Q: How does a small helical binder hold a site where acidic side chains lie among aromatic rings and prolines? The target is the UPF0225 protein BN6_31160 from Actinomycetes, possibly just one domain of it.

Target sequence: MAALLPVGAVGVRGGAAVTCPCGLGEPYETCCGALHSGLKTAPTAEALMRSRYAAFAVADEPYLLSTWHPTTRPGELDLDPDQKWLRLEVLARTGGGLLHTTGTVEFRAIYRWQGRREELHENSRFVRDDGRWLYLEPVRD

Starting minibinder: QELDEEDLNLLRRLRFYQPMYFQAARRMRRRGGGSSRGARRAYFRIKEIYMYLLNRYRRRRRRKAQ

Predicted structure:
């Protein structure tokens, strides 16, 4: 009798019980994990932004690079393993919907770094290119 | 002068983008000016973003030091 092997969790933690870092309250595997694995693509700019936050949280560099617009994409990322992402709050959106090709998503990301809790607040621009939402750059005022 | 919340956010954003900027600059130097068109474009875009944030921070500091 062959032993049953569990279906493995995606790479950061085990099991379907892991809550997605993006903050929607869904299991990672069926939330941003489905986007990270390539099973789905993000249908809106907000969905892309949440999936990229989750990718920072789980250190998924290939996903981050592949969802970065080619004109602004860095050659490599040097993700800090000691920066712990704690929470994401989406504050506002413009455009970015199912029928749009551009949009912005304003957010606060809370993290711990060198023992301190810090916040990053930014409004980010997104564009849809060949049916895929991509991160472009921060909104500049 | 004392840093307010907006100053701190600018510093945190600068820290986030700084490795991207330094890596892009290093990549340009390694290639000796023979960098791909995409690598060159990315370098100037990240430089633009970094300099925007830095200049915004510096402007706020000057106003407070008046």

A: The starting design uses two helices, setting arginines against target glutamates and nonpolar side chains against the rings. Every structure and binding outcome here comes from computation rather than measurement. Each step modifies the best design so far, called the template, and its edits carry forward only if the prediction improves.

Q: Which better describes Tyr17Arg + Gln23Tyr + Ala42Ser: a stronger binder than the template, or a weaker one?

A: A far weaker one, as predicted. In the template's first helix, Tyr17 hydrogen-bonds to target Glu122 and Tyr135, and Gln23 rests on target Glu76. Ala42, in the second helix, grazes target Thr71 and Arg73. The variant has no reliable placement, and no single edit can be blamed.

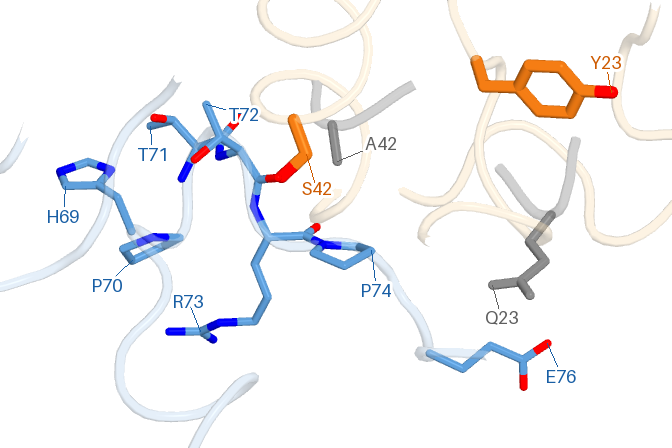
Gln23Tyr and Ala42Ser are overlaid on the template's pose near target Thr71, Arg73 and Glu76, with old side chains gray, new ones orange and target residues blue. Dashes in these pictures mark polar contacts in a single prediction; the text goes by what most predictions agree on, which may be fewer bonds.

Q: Is Glu48Asp likely to strengthen binding?

A: No, it is predicted to be about neutral. The shorter acid keeps the second helix's salt bridge to target Arg140, and binder Arg56 gains one to target Asp141. Either length seems to serve.

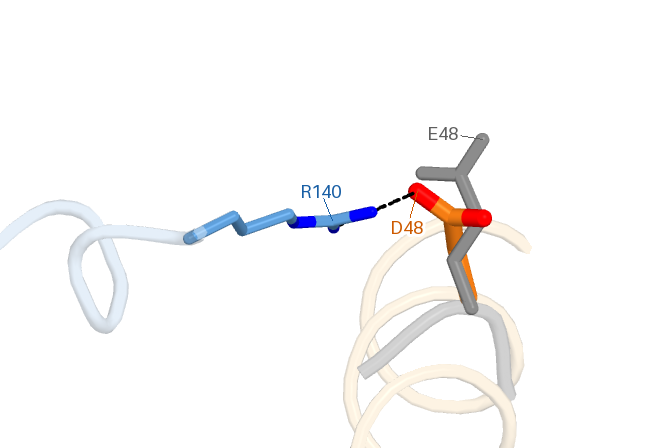
Glu48Asp is shown beside target Arg140.

Q: Is binding lower or higher after Arg41Asn?

A: Much lower in the prediction. Arg41, in the second helix, lies against target Thr71. Asparagine may be too short to reach that loop, though there is no dependable pose to show it.

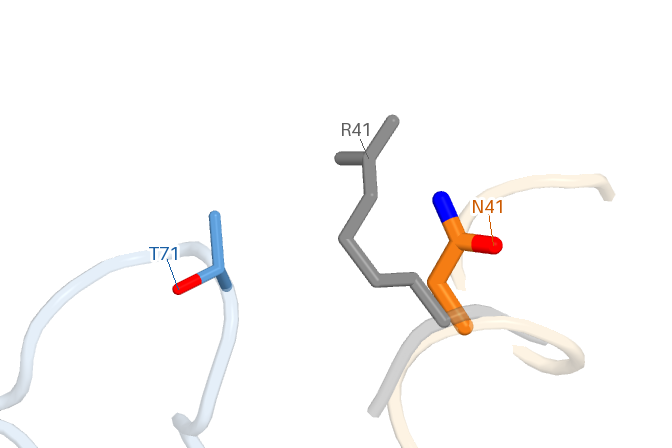
Arg41Asn is shown beside target Thr71.

Q: Does Arg12Lys + Met20Ile + Arg45Phe + Glu48Asp make a stronger binder or a weaker one?

A: A far weaker one is predicted, with its placement uncertain. Template Arg12, Arg45 and Glu48 pair with target Glu118, Glu137 and Arg140 respectively, while Met20 sits against target Trp68, Pro74 and Leu77. Phenylalanine cannot form a salt bridge, which is one possible cost among these edits.

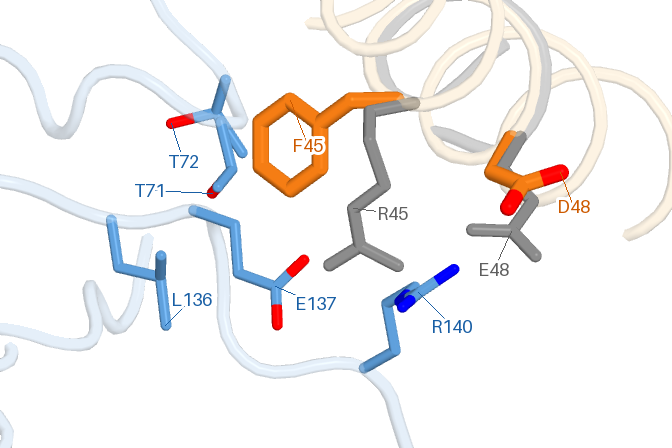
Arg45Phe and Glu48Asp are overlaid on the template's pose near target Thr72, Glu137 and Arg140.

Q: Is Asn9His + Arg15Met + Arg45Gln likely to strengthen binding?

A: No, it is expected to weaken it greatly, and no convincing complex emerges. In the first helix, Asn9 hydrogen-bonds to the backbone of target His121, while Arg15 engages target Tyr111, Trp113 and Glu118. Removing arginines that face glutamates plausibly costs charge pairing.

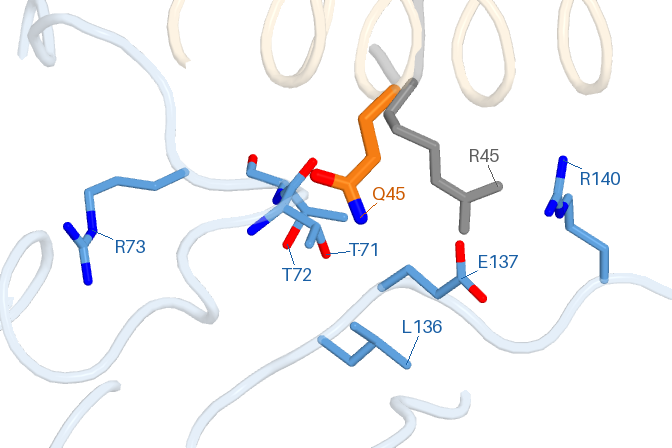
Arg45Gln is overlaid on the template's pose near target Thr72 and Glu137.

Q: Is binding lower or higher after Arg12Lys + Phe16Trp + Ile49Thr?

A: Lower, as modelled. Lys12 keeps the hydrogen bond to the backbone of target Glu119 but loses the salt bridge to Glu118. Trp16 reaches target Trp85 as well as Phe56, Thr49 still meets target Pro138, and binder Arg56 pairs with target Asp141. Added contact evidently does not ensure a gain.

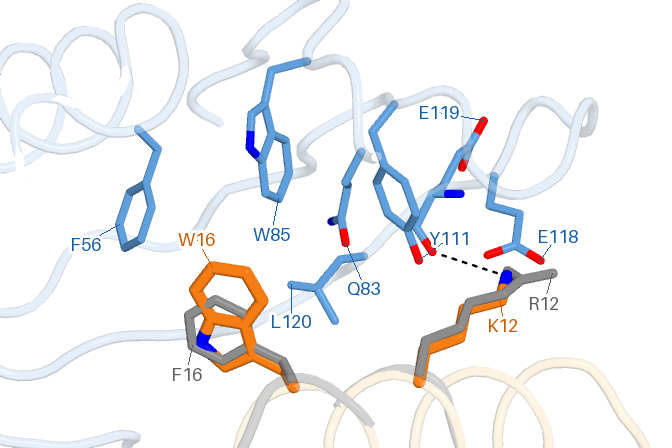
Arg12Lys and Phe16Trp appear with target Phe56, Trp85, Glu118 and Glu119.

Q: Which describes Phe16Ile + Arg27Asn + Arg41Gln + Tyr52Asp, stronger or weaker?

A: Far weaker in the prediction, without a trustworthy pose. Template Phe16, Arg27 and Arg41 touch target Phe56, Gly75 and Thr71 respectively. Tyr52 lies along target Arg140 and hydrogen-bonds to the backbone of Asp141. Every replacement is smaller, and Asp52 might also repel that target aspartate.

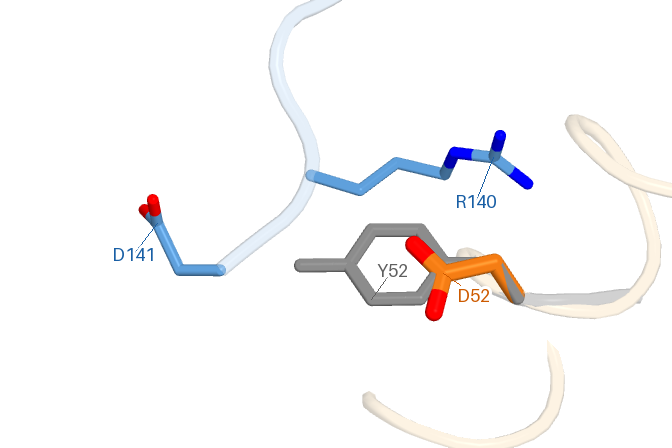
Tyr52Asp is overlaid on the template's pose beside target Arg140 and Asp141.

Q: Is Asn9Gln + Arg45Ile + Ile49Arg likely to strengthen binding?

A: No, predicted binding falls sharply and the pose is unresolved. Besides lengthening Asn9, this removes the charge facing target Glu137 and puts a charge where Ile49 covers target Pro138. Any of these could contribute.

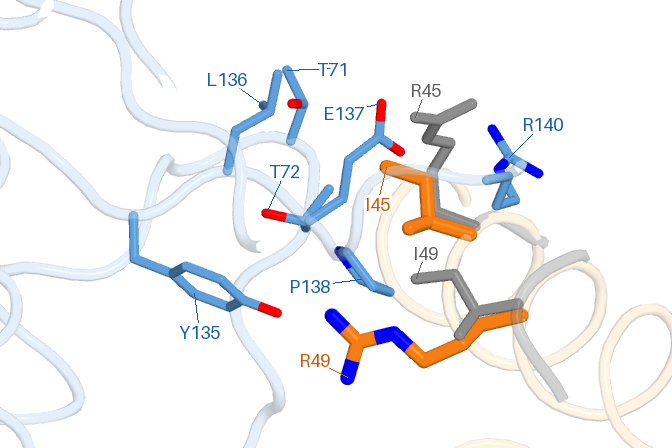
Ile49Arg and Arg45Ile are overlaid on the template's pose near target Glu137, Pro138 and Arg140.

Q: Is binding lower or higher after Arg12Trp + Arg13Val + Tyr17Phe?

A: Far lower by computation, with no settled placement. Template Arg12 and Arg13 form salt bridges to target Glu118 and Glu122, and Tyr17 hydrogen-bonds to the latter. The replacements lack those charges and the hydroxyl, probably a poor match for an acidic strand.

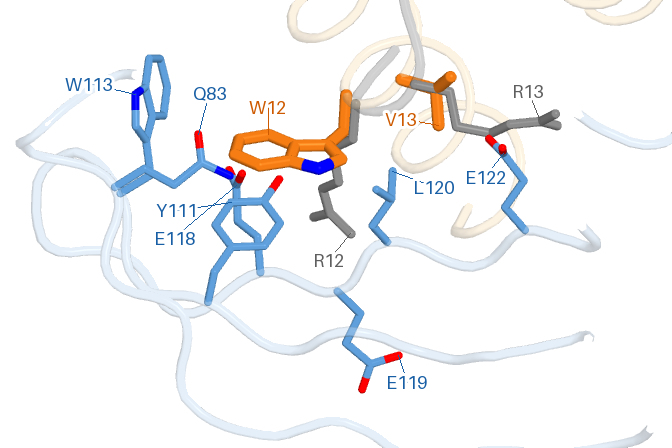
Arg13Val and Arg12Trp are overlaid on the template's pose near target Glu118, Leu120 and Glu122.

Q: Is the Asn9Pro + Tyr17Asn + Gln23Met variant stronger than the template, or weaker?

A: It is predicted to be much weaker, and cannot be placed reliably. Proline may disturb the first helix near target His121, and asparagine lacks the ring that Tyr17 lays on target Pro138. The effect of Met23 cannot be separated here.

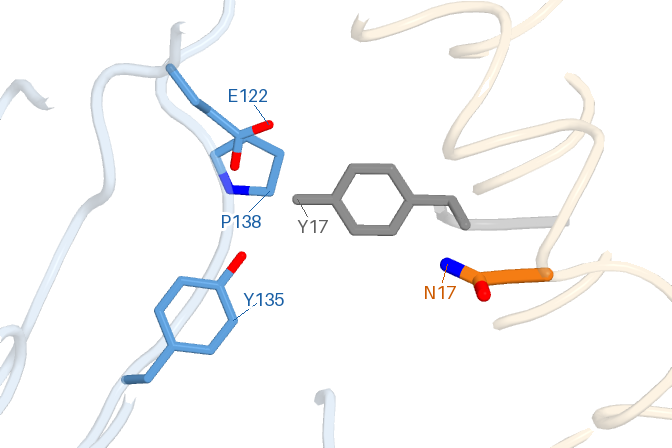
Tyr17Asn is overlaid on the template's pose near target Glu122, Tyr135 and Pro138.

Q: Is Gln23Met alone likely to strengthen binding?

A: No, modelled binding drops steeply, leaving no credible pose. Gln23 lies against target Glu76, so a polar side chain may suit this acidic loop better than a nonpolar one. That modest contact hardly explains the size of the loss.

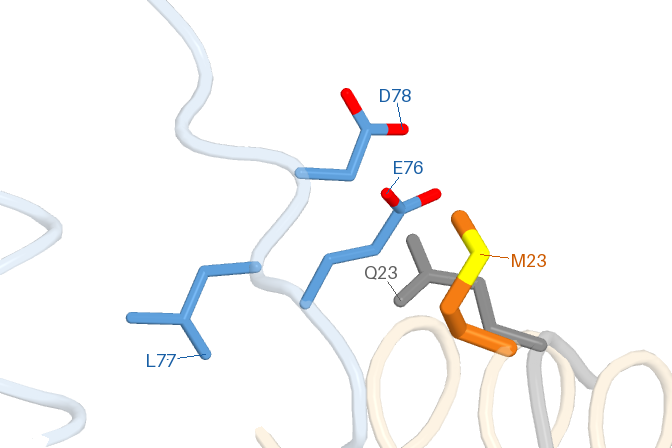
Gln23Met appears with target Glu76, Leu77 and Asp78.

Q: Is binding lower or higher after Arg12Ile?

A: Much lower in the prediction, with the pose in doubt. Arg12 pairs with target Glu118 and hydrogen-bonds to the backbone of Glu119. A short, nonpolar side chain can do neither, suggesting that reach and polarity matter here.

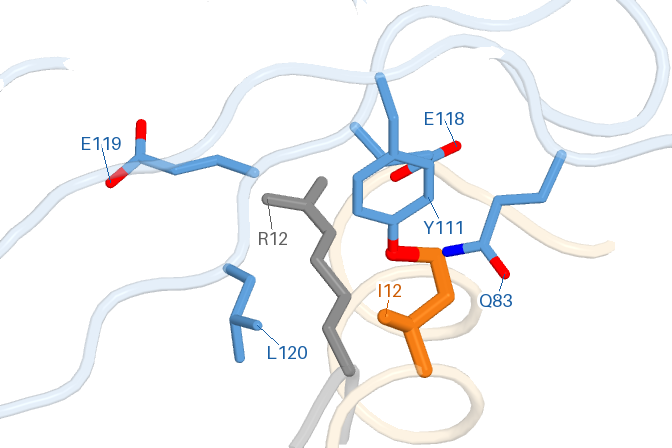
Arg12Ile appears with target Glu118 and Glu119.

Q: Does Asn9Gln + Gly33Ala + Glu48Gln give a stronger binder or a weaker one?

A: A far weaker one is expected, and its placement is unclear. Gln48 gives up the charge facing target Arg140, while Gln9 may fit poorly against target His121. Gly33, in the binder's loop, has no stable partner, though alanine could restrict the turn.

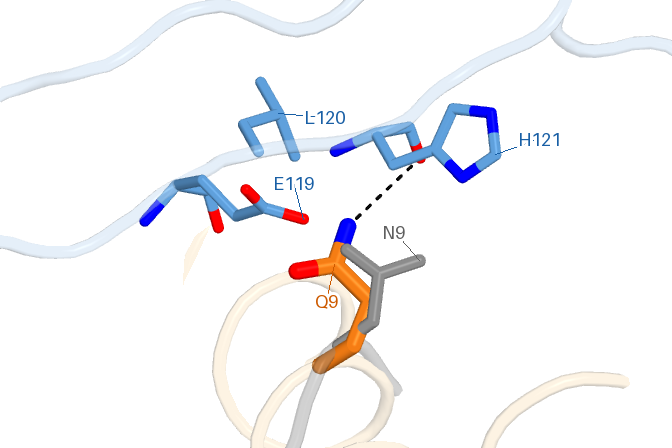
Asn9Gln appears with target Glu119, Leu120 and His121.

Q: Is Met20Ile alone likely to strengthen binding?

A: Yes, the prediction improves, and this becomes the template. Ile20, in the first helix, meets target Trp68, Pro74 and Leu77 just as methionine does; its stiffer, branched shape may fit that nonpolar patch better. Binder Ile46 now touches target Thr72 and binder Arg56 pairs with target Asp141, while Tyr17 loses packing against target Glu122. An edit from a losing combination can thus help alone.

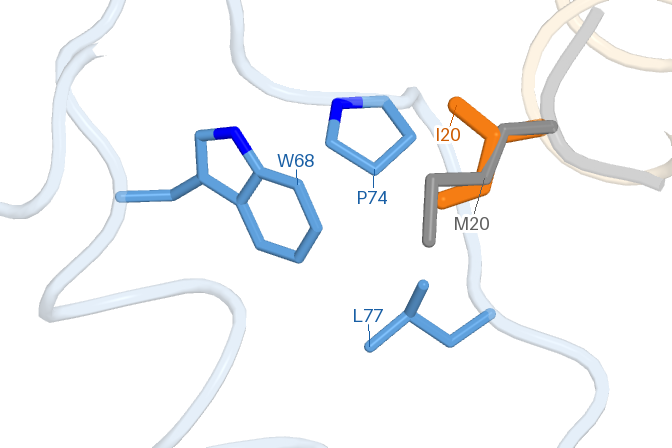
Met20Ile appears with target Trp68, Pro74 and Leu77.

Q: Is binding lower or higher after Tyr17Trp + Gln23Ser + Ile49His?

A: Higher, as predicted, so all three join the template. Trp17 keeps the hydrogen bond to target Glu122 and gives up the one to Tyr135, spreading its larger ring over target Trp68, Tyr135 and Pro138. Ser23 adds a hydrogen bond to the backbone of target Glu76. His49 stays on target Pro138 but leaves Glu137.

Binder Arg13 and Arg26 gain salt bridges to target Asp141 and Asp78 respectively, while the second helix loses some contact with target Thr71 and Thr72. The broader aromatic packing may help, but the credit belongs to the combination.

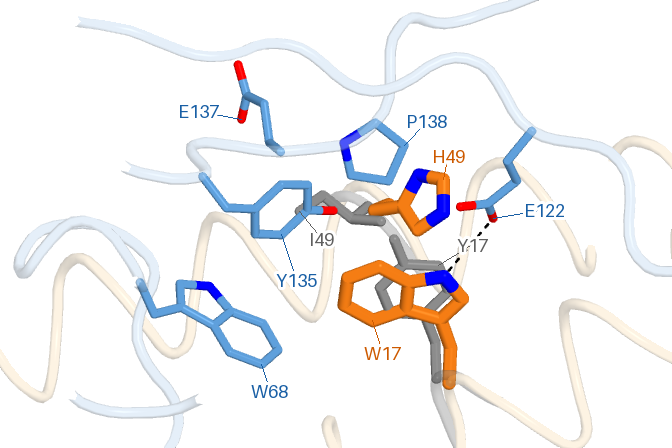
Tyr17Trp and Ile49His appear with target Trp68, Glu122, Tyr135 and Pro138.

Q: Which describes Arg27His + Gly38Leu + Arg45His + Glu48Asp, stronger or weaker?

A: Stronger in the prediction, and all four carry forward. Where Gly38 in the second helix only brushes target Pro70, leucine covers both Pro70 and Thr71. His45 trades the salt bridge to target Glu137 for packing and a hydrogen bond, and Asp48 still pairs with target Arg140. His27 lies on target Gly75 and Glu76, though binder positions 23 and 27 lose their hydrogen bonds to the target backbone. Closer packing may outweigh those losses, but no edit is isolated.

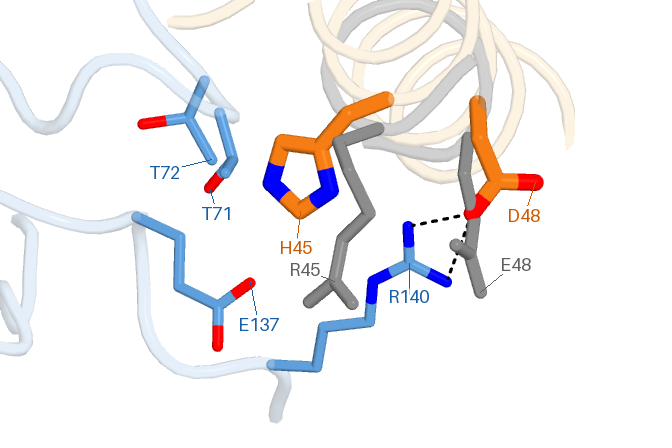
Arg45His and Glu48Asp appear with target Thr72, Glu137 and Arg140.

Q: Is Glu6Lys + Asn9Glu + Phe16Tyr + Asp48Val likely to strengthen binding?

A: No, computed binding is far weaker, and the pose changes. Binder position 9 leaves target His121, and position 16 leaves target Phe56, Trp85 and Leu120. Val48 meets target Val10 instead of Arg140, while position 6 has no lasting contact either way. The rearrangement obscures which edit is responsible.

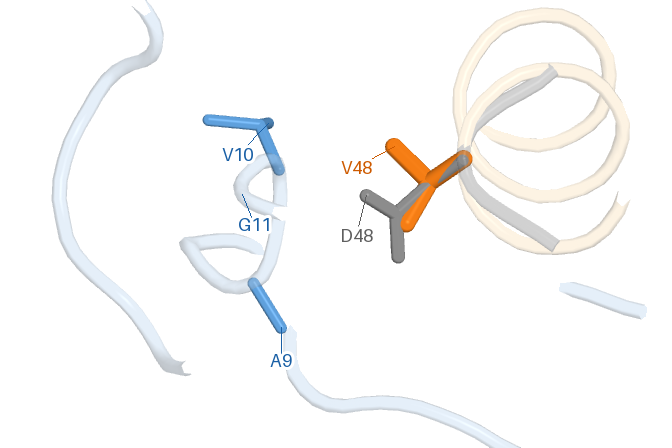
Asp48Val appears near target Ala9, Val10 and Gly11, with the old binder overlaid on the new pose.

Q: Is binding lower or higher after Asp48Gln?

A: Lower, as modelled. The salt bridge to target Arg140 dwindles to a glancing touch, and binder His27 leaves target Glu76, although binder Arg12 regains its bridge to target Glu118. Since glutamate and aspartate perform alike earlier, negative charge appears to be what counts.

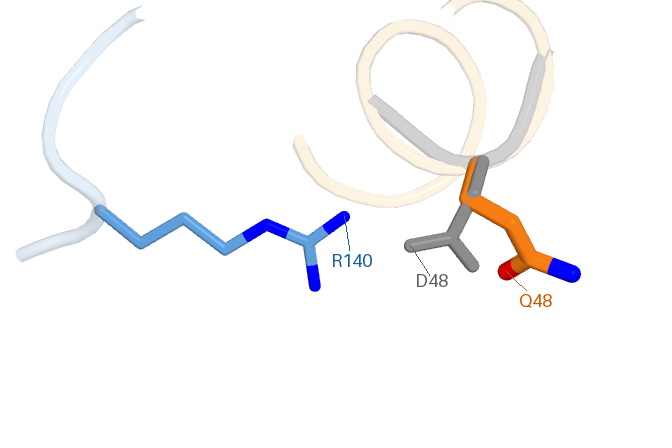
Asp48Gln is shown beside target Arg140.

Q: Does Ala42Leu make a stronger binder or a weaker one?

A: A much weaker one is predicted. Ala42 sits close enough for a hydrogen bond between its backbone and that of target Thr71. Leucine still touches the loop but loses this bond, and binder Phe16 loses target Trp85 and Leu120. The extra bulk probably shifts the binder out of its close fit.

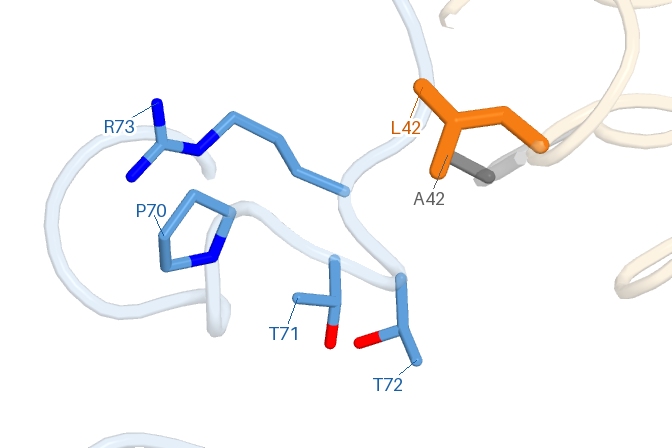
Ala42Leu appears with target Pro70, Thr71, Thr72 and Arg73.

Q: Which design is best overall?

A: The one carrying Tyr17Trp + Met20Ile + Gln23Ser + Arg27His + Gly38Leu + Arg45His + Glu48Asp + Ile49His. It is predicted to bind far better than the start, with a confidently modelled interface.

Final sequence: QELDEEDLNLLRRLRFWQPIYFSAARHMRRRGGGSSRLARRAYFHIKDHYMYLLNRYRRRRRRKAQ

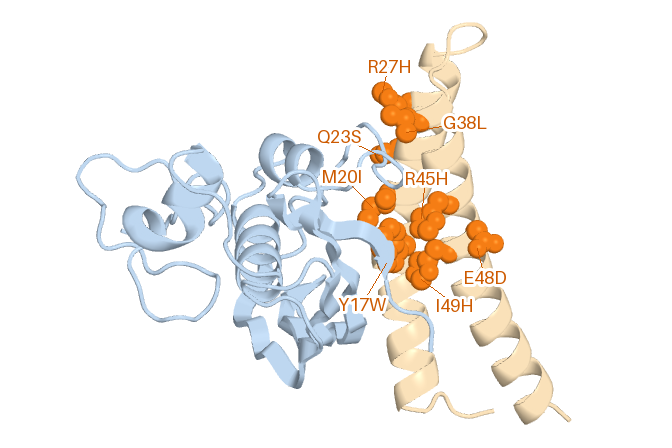
The whole final complex shows the target in pale blue and the binder in pale orange, with side chains that differ from the start as orange spheres.

Q: What does this target want from a binder?

A: The predictions favor a nonpolar center with polar partners around it. On the binder's first helix, Phe16, Trp17 and Ile20 cover the target's aromatic and proline surfaces. Arg12, Arg13 and Arg15 face the target's acidic strand from Glu118 to Glu122, Asn9 bonds to its backbone, and a polar residue at 23 sits by target Glu76.

On the second helix, they favor small Ala42 and long Arg41 against the target's Thr71 loop, and an acid at 48 facing target Arg140. Leu38, His45 and His49 also fit, though they, like Trp17, Ser23 and His27, are supported only in combination.

The clearest things to avoid, judging from single-edit predictions, are bulk at binder position 42, loss of charge at 48, a short neutral replacement at 41, and nonpolar replacements at 12 or 23.